# Mutating a minibinder against histidinol-phosphatase

The binder covers a patch of helices and loops on histidinol-phosphatase from Gammaproteobacteria. Part of this surface is rich in aspartate and arginine, while a neighboring helix offers methionine, tyrosine and alanine for packing.

Target sequence: MPLALFDLDDTLIDGDCATLWGRYMTELGWVEKTAFLHQERRLMELYAEGRLAMEDYMDFSLAPIAGRTPAEIAGAVEDFVARIIAPRIHADALRCLERHRQAGDRLLIISASAHFLVSAIGRRLGVDEVLAIDLEERDGLYTGRTRGTLTYREGKVRRLDAWLAQEGETLAGATFYSDSRNDLPLLSRVDRPHTVNPDPALLGHAREAGWPVLEWR

Starting binder, 68 residues in three helices: RSLYGLSPENEAIAREKLRLIEDPDNRRDGFRQLKKFMKSLPDDPDGDRSEAARVLDIFFEARERFEQ

The two are predicted to dock like this:
Amino acid sequence: MPLALFDLDDTLIDGDCATLWGRYMTELGWVEKTAFLHQERRLMELYAEGRLAMEDYMDFSLAPIAGRTPAEIAGAVEDFVARIIAPRIHADALRCLERHRQAGDRLLIISASAHFLVSAIGRRLGVDEVLAIDLEERDGLYTGRTRGTLTYREGKVRRLDAWLAQEGETLAGATFYSDSRNDLPLLSRVDRPHTVNPDPALLGHAREAGWPVLEWR
Amino acid sequence: RSLYGLSPENEAIAREKLRLIEDPDNRRDGFRQLKKFMKSLPDDPDGDRSEAARVLDIFFEARERFEQ
Repeated sequence: MPLALFDLDDTLIDGDCATLWGRYMTELGWVEKTAFLHQERRLMELYAEGRLAMEDYMDFSLAPIAGRTPAEIAGAVEDFVARIIAPRIHADALRCLERHRQAGDRLLIISASAHFLVSAIGRRLGVDEVLAIDLEERDGLYTGRTRGTLTYREGKVRRLDAWLAQEGETLAGATFYSDSRNDLPLLSRVDRPHTVNPDPALLGHAREAGWPVLEWR
Repeated sequence: RSLYGLSPENEAIAREKLRLIEDPDNRRDGFRQLKKFMKSLPDDPDGDRSEAARVLDIFFEARERFEQ
């Protein structure tokens, strides 16, 4: 039963769920808006200078959830998904998910976003599995830190390989959809790579490799 | 001079995203695409700044100009 793998941000949805979640947290009063935007700018500057580790970005994005229960976060995320994410789901993405579902493929989202966001969105989309950035918990509370290998760049392949071994699955005939050069390791690993609204670097690679270039809306 | 210091290909892409930003109907999408473009660029310095950093400067200059 082939796997149909999907990146989430800028692939299944029109936008970045972590950025949208950050804005949502300002609505909840969990972060002050001016301070949030100021720190976001500083992190973007560090990123553009090659000085930002993905872990540092995650620490910033997860700090507001530190000391909260997974149940409290899940409750807030359900409203976030219903109000903010749902209108941004690409209609073409829904058609693609349904086509694979009808073919009997096992649907999996693999994303560089926090598990509580990706799992809620995955439930709304009716996917079978999610692989996302796992979060550390202590005494029933989120610590604000990540746990384990990040589902980012080569880490997506490592996390997927571990999941395949656990599930007794293979990548034979697997399809993967992504918009980002960051996903080149996984795109190069699957039998049926597809690019969706690709960034310029990925578009260039897709043209050279003969990979499909899809426009989803 | 906001586009100086980019390769001709990257300058053309940045100008395309700025065109979207200049149109109020496309402004939000233009900012999103310009940020995505910045993230796709090398972050190694080429001269004083990386191409990613140069595009980020363009992004913030546009945000200051068009979102006041």

The structures here are computed models, so every binding effect is a prediction, not a measurement. Each variant is made from, and compared with, the current lead, which is initially the starting binder.

## Variant 1: lysine 39 to threonine, leucine 56 to arginine

With these two mutations, does the binder hold onto the target any differently?

Prediction: Yes, it loses hold, and both are dropped. In the lead, binder Lys39 lies against target Tyr47, and binder Leu56 against target Met44, Glu45 and Ala48. The variant has no reliable pose. Shortening one side chain or charging the other could spoil that packing.

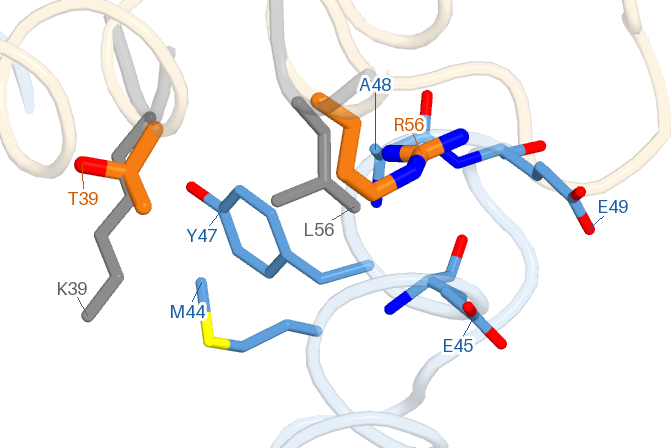
Lysine 39 to threonine and leucine 56 to arginine, overlaid on the earlier pose near Met44, Glu45, Tyr47 and Ala48, with old side chains gray, new ones orange and target residues blue. Only one of the repeated predictions is pictured each time, with dashes for its possible hydrogen bonds; the description keeps to bonds found in a majority of the models.

## Variant 2: alanine 52 to serine

Tighter or looser binding after alanine 52 becomes serine?

Prediction: Looser, so the lead stands. Binder Ala52, in the third helix, rests on target Ala48. Serine adds only a hydroxyl, and without a dependable pose the setback is unexplained.

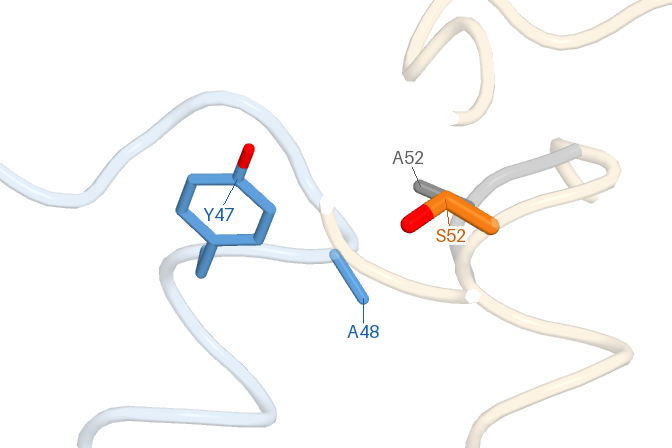
Alanine 52 to serine, beside target Tyr47 and Ala48.

## Variant 3: phenylalanine 60 to tyrosine

How does tyrosine in place of phenylalanine 60 alter the interaction?

Prediction: It is diminished, and the lead is unchanged. Binder Phe60, also in the third helix, packs against target Arg41 and Met44. Tyrosine keeps the ring, but the variant's placement is too uncertain to reveal a cause.

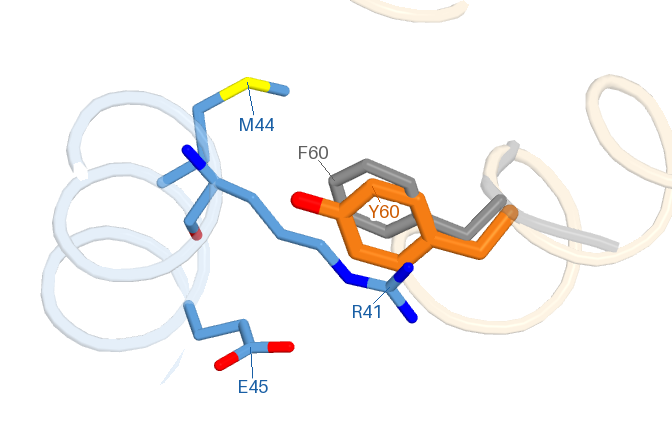
Phenylalanine 60 to tyrosine, overlaid on the earlier pose near target Arg41, Met44 and Glu45.

## Variant 4: lysine 36 to phenylalanine, phenylalanine 60 to valine

Is this variant an improvement on the current lead?

Prediction: No, a step backward, and it is set aside. Binder Lys36, in the second helix, forms a salt bridge with target Asp179 and a hydrogen bond to the backbone of target Asn197. Phenylalanine can do neither, while valine removes the ring at 60. No trustworthy pose emerges, and either mutation could be responsible.

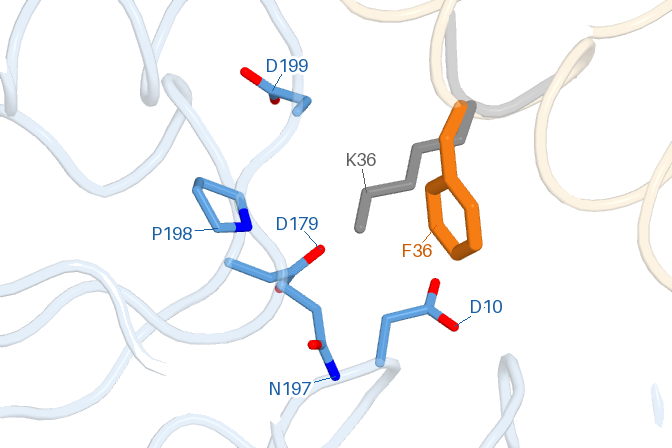
Lysine 36 to phenylalanine, overlaid on the earlier pose near target Asp179, Asn197 and Asp199.

## Variant 5: leucine 41 to tyrosine

Is binding preserved, improved or reduced when leucine 41 becomes tyrosine?

Prediction: Reduced, so leucine stays. Binder Leu41, in the second helix, only grazes target Arg181. The larger ring may be hard to accommodate, though the variant gives no firm pose to check.

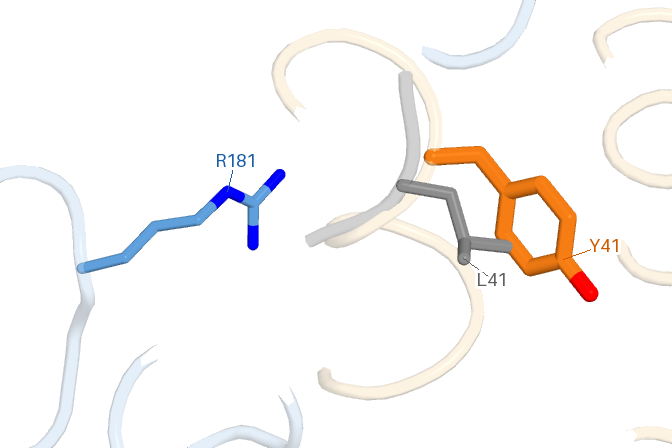
Leucine 41 to tyrosine, beside target Arg181.

## Variant 6: phenylalanine 37 to leucine

Does the binder attach better with leucine replacing phenylalanine 37?

Prediction: Yes, it attaches better and becomes the current lead. Both side chains pack against target Pro200, while binder Lys39 loses its backbone hydrogen bond to target Tyr47. These contacts do not explain the gain, although the smaller leucine may fit more easily.

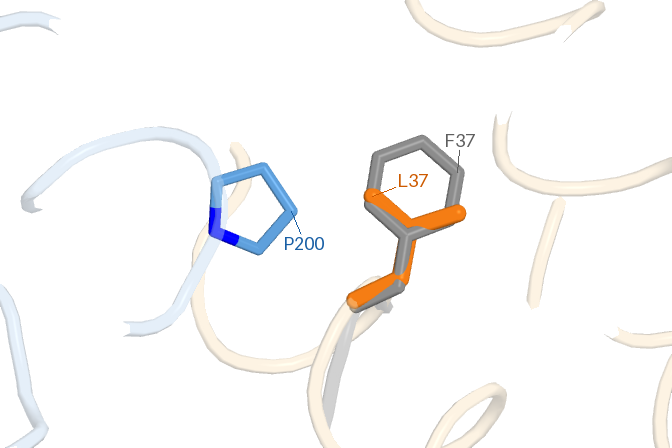
Phenylalanine 37 to leucine, beside target Pro200.

## Variant 7: phenylalanine 60 to tyrosine

With Leu37 in place, does swapping phenylalanine 60 for tyrosine change the binder's hold?

Prediction: Yes, it holds on better, and Tyr60 is carried forward. The ring still lies against target Arg41 but no longer against Met44, which offers no clear reason for the gain. The same mutation fared worse in variant 3, so its effect appears to depend on the surrounding binder.

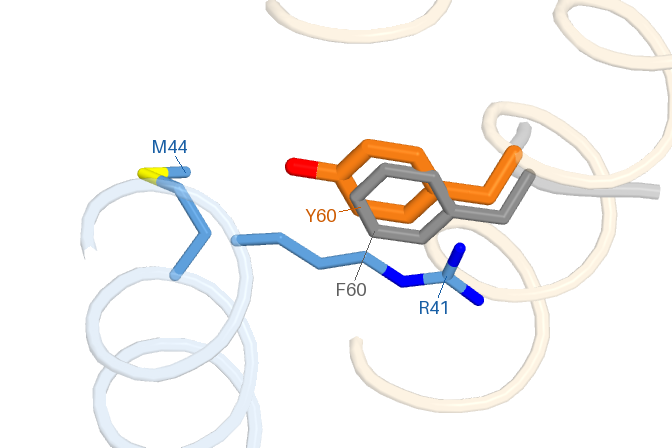
Phenylalanine 60 to tyrosine, beside target Arg41 and Met44.

## Variant 8: isoleucine 13 to methionine, lysine 39 to isoleucine

Tighter or looser binding after this pair of mutations?

Prediction: Much looser, and neither is kept. In the lead, Ile13 of the binder's first helix touches target Pro200. Binder Lys39 packs against target Tyr47, and its backbone hydrogen-bonds to target Arg181. The variant cannot be placed reliably. Like threonine earlier, isoleucine is short and branched and may not reproduce lysine's packing, but Met13 could also be the cause.

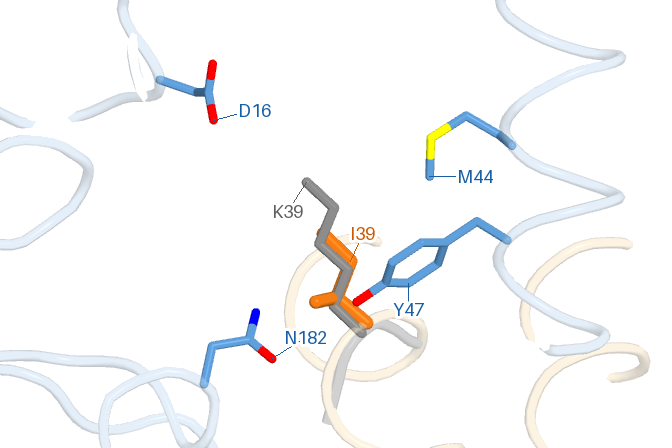
Lysine 39 to isoleucine, overlaid on the earlier pose near target Asp16, Met44, Tyr47 and Asn182.

## Variant 9: proline 42 to alanine, alanine 53 to valine

How do these two mutations alter the interaction?

Prediction: It is enhanced, and both enter the lead. Binder Pro42 has no consistent target contact, whereas Ala42 packs against target Ala48. Binder Ala53 only brushes target Ala48 and Glu49, while the bulkier Val53 sits against both. Closer nonpolar packing plausibly helps, though the credit cannot be divided.

Elsewhere, binder Arg28 meets target Arg88, binder Ser40 hydrogen-bonds to the backbone of target Ala201, and binder Asp43 trades contact with target Gly50 for a hydrogen bond to Tyr47. Binder Ser50 loses its bond to the backbone of target Ala48.

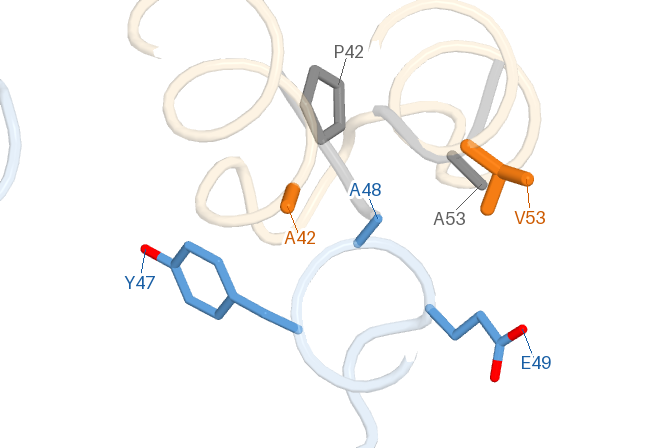
Proline 42 to alanine and alanine 53 to valine, beside target Tyr47, Ala48 and Glu49.

## Variant 10: lysine 35 to tyrosine

Does tyrosine at position 35 improve on the current lead?

Prediction: No, it is a step backward, and lysine remains. Binder Lys35 only skims target Thr19 and Met44. Tyrosine packs against Met44, but binder Arg32 stops packing against target Asp10, and binder Asp43 against target Tyr47. The ring may win its contact by displacing others.

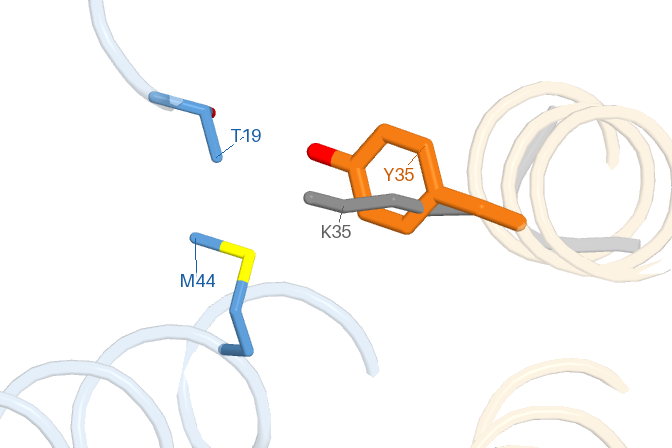
Lysine 35 to tyrosine, beside target Thr19 and Met44.

## Variant 11: alanine 52 to serine

In the current lead, does serine for alanine 52 preserve, improve or reduce binding?

Prediction: Binding is improved, and Ser52 joins the lead. It keeps alanine's packing against target Ala48 and adds a hydrogen bond to that residue's backbone, while binder Arg49 loses contact with target Gly50. Given variant 2, the hydroxyl probably helps only when the rest of the interface positions it well.

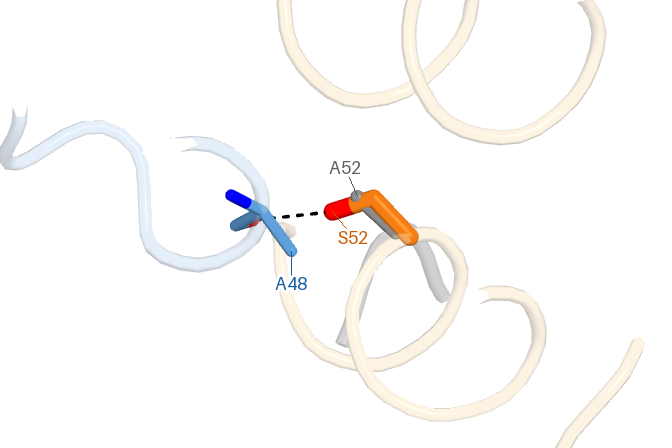
Alanine 52 to serine, beside target Ala48.

## Variant 12: phenylalanine 66 to tyrosine

Does the binder attach better after phenylalanine 66 becomes tyrosine?

Prediction: No, about as before, so the lead stands. Near the end of the binder's third helix, neither ring makes lasting contact with the target.

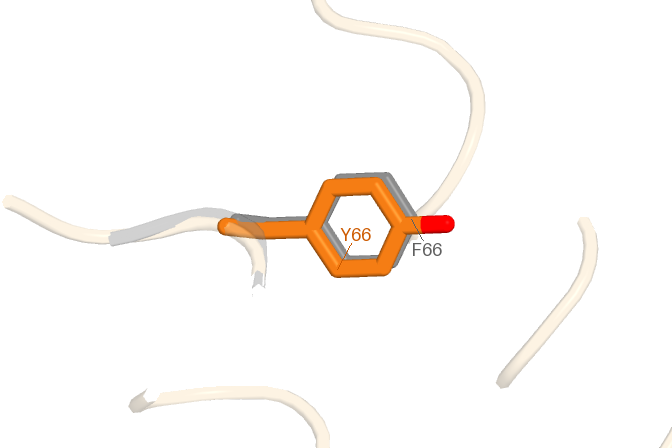
Phenylalanine 66 to tyrosine, with no target residue close enough to draw.

## Variant 13: arginine 32 to tyrosine, leucine 56 to isoleucine

With this pair swapped in, does the binder hold on any differently?

Prediction: Yes, its hold is far weaker, and both are discarded. Binder Arg32 packs against target Asp10 and forms a salt bridge with Asp14, which neutral tyrosine cannot replace. Isoleucine also reshapes the side chain covering target Met44, Glu45 and Ala48. The lost charge is a plausible cause, but there is no dependable pose and neither mutation is tested alone.

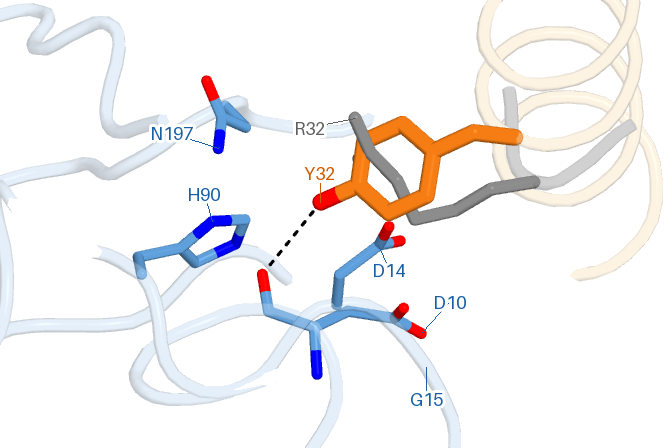
Arginine 32 to tyrosine, near target Asp10 and Asp14.

## Variant 14: glutamate 22 to arginine

Tighter or looser binding after glutamate 22 becomes arginine?

Prediction: Neither, really, and glutamate stays. This first-helix position has no persistent target contact with either charge. Binder Ile13 picks up contact with target Pro200, to no evident benefit.

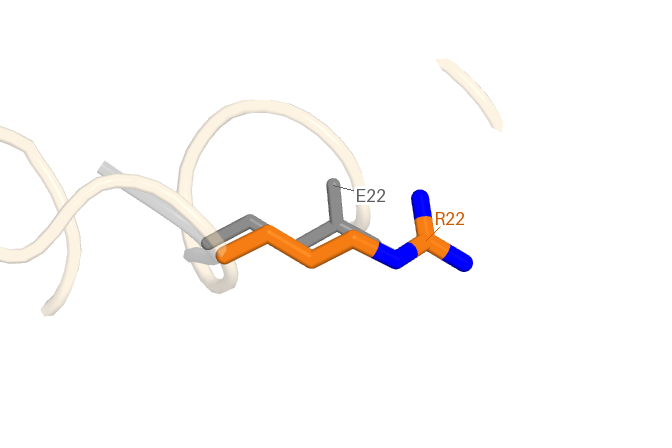
Glutamate 22 to arginine, with no target residue close enough to draw.

## Variant 15: glutamate 22 to arginine, arginine 49 to lysine

How does this combination alter the interaction?

Prediction: It is essentially unaltered, and the lead is retained. Binder Lys49 keeps arginine's positive charge and its packing against target Glu49. Binder Arg22 again stays clear of the target, and binder Ile13 again meets target Pro200.

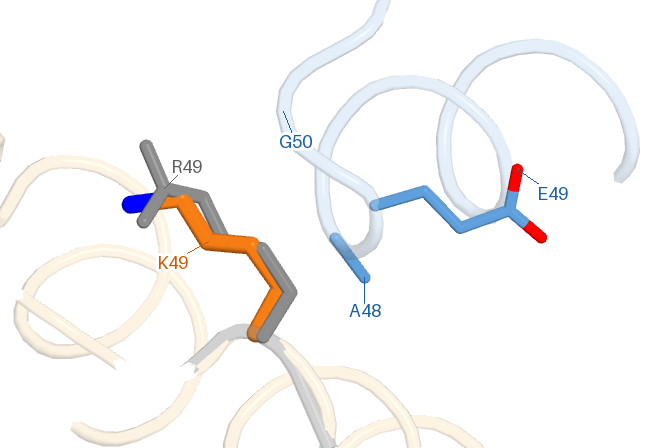
Arginine 49 to lysine, beside target Ala48, Glu49 and Gly50.

## The final design

Variant 11 is the overall best, carrying Leu37, Ala42, Ser52, Val53 and Tyr60. It is predicted to bind far better than the starting binder, with a confidently modeled interface.

Final sequence: RSLYGLSPENEAIAREKLRLIEDPDNRRDGFRQLKKLMKSLADDPDGDRSESVRVLDIFYEARERFEQ

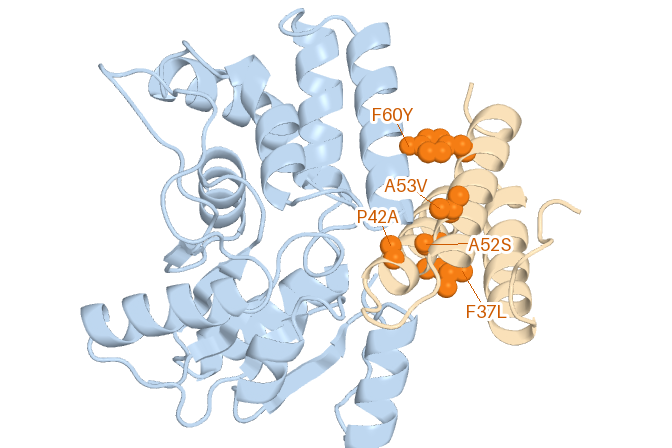
The whole final complex, with the target pale blue, the binder pale orange and side chains that differ from the start as orange spheres.

## What this target wants from a binder

At the target's charged loops, the predictions favor complementary charges from the binder's second helix: Arg28 and Arg32 for target Asp14, Lys36 for target Asp179, and Asp43 for target Arg153. Binder Ser40 adds hydrogen bonds to target Arg181 and Ala201.

Along the target helix from Arg41 to Glu49, they favor close packing. Binder Met38, Ala42, Val53 and Leu56 surround target Ala48, and the long side chain of binder Lys39 lies against target Tyr47. Leucine is preferred to phenylalanine at binder position 37, while Ser52 and Tyr60 help only after other mutations are in place.

The predictions argue against tyrosine at binder positions 35 and 41. They also suggest caution in replacing Arg32, Lys36, Lys39 or Leu56, though each is changed only alongside another mutation. The swaps tried at positions 22, 49 and 66 offer no predicted gain.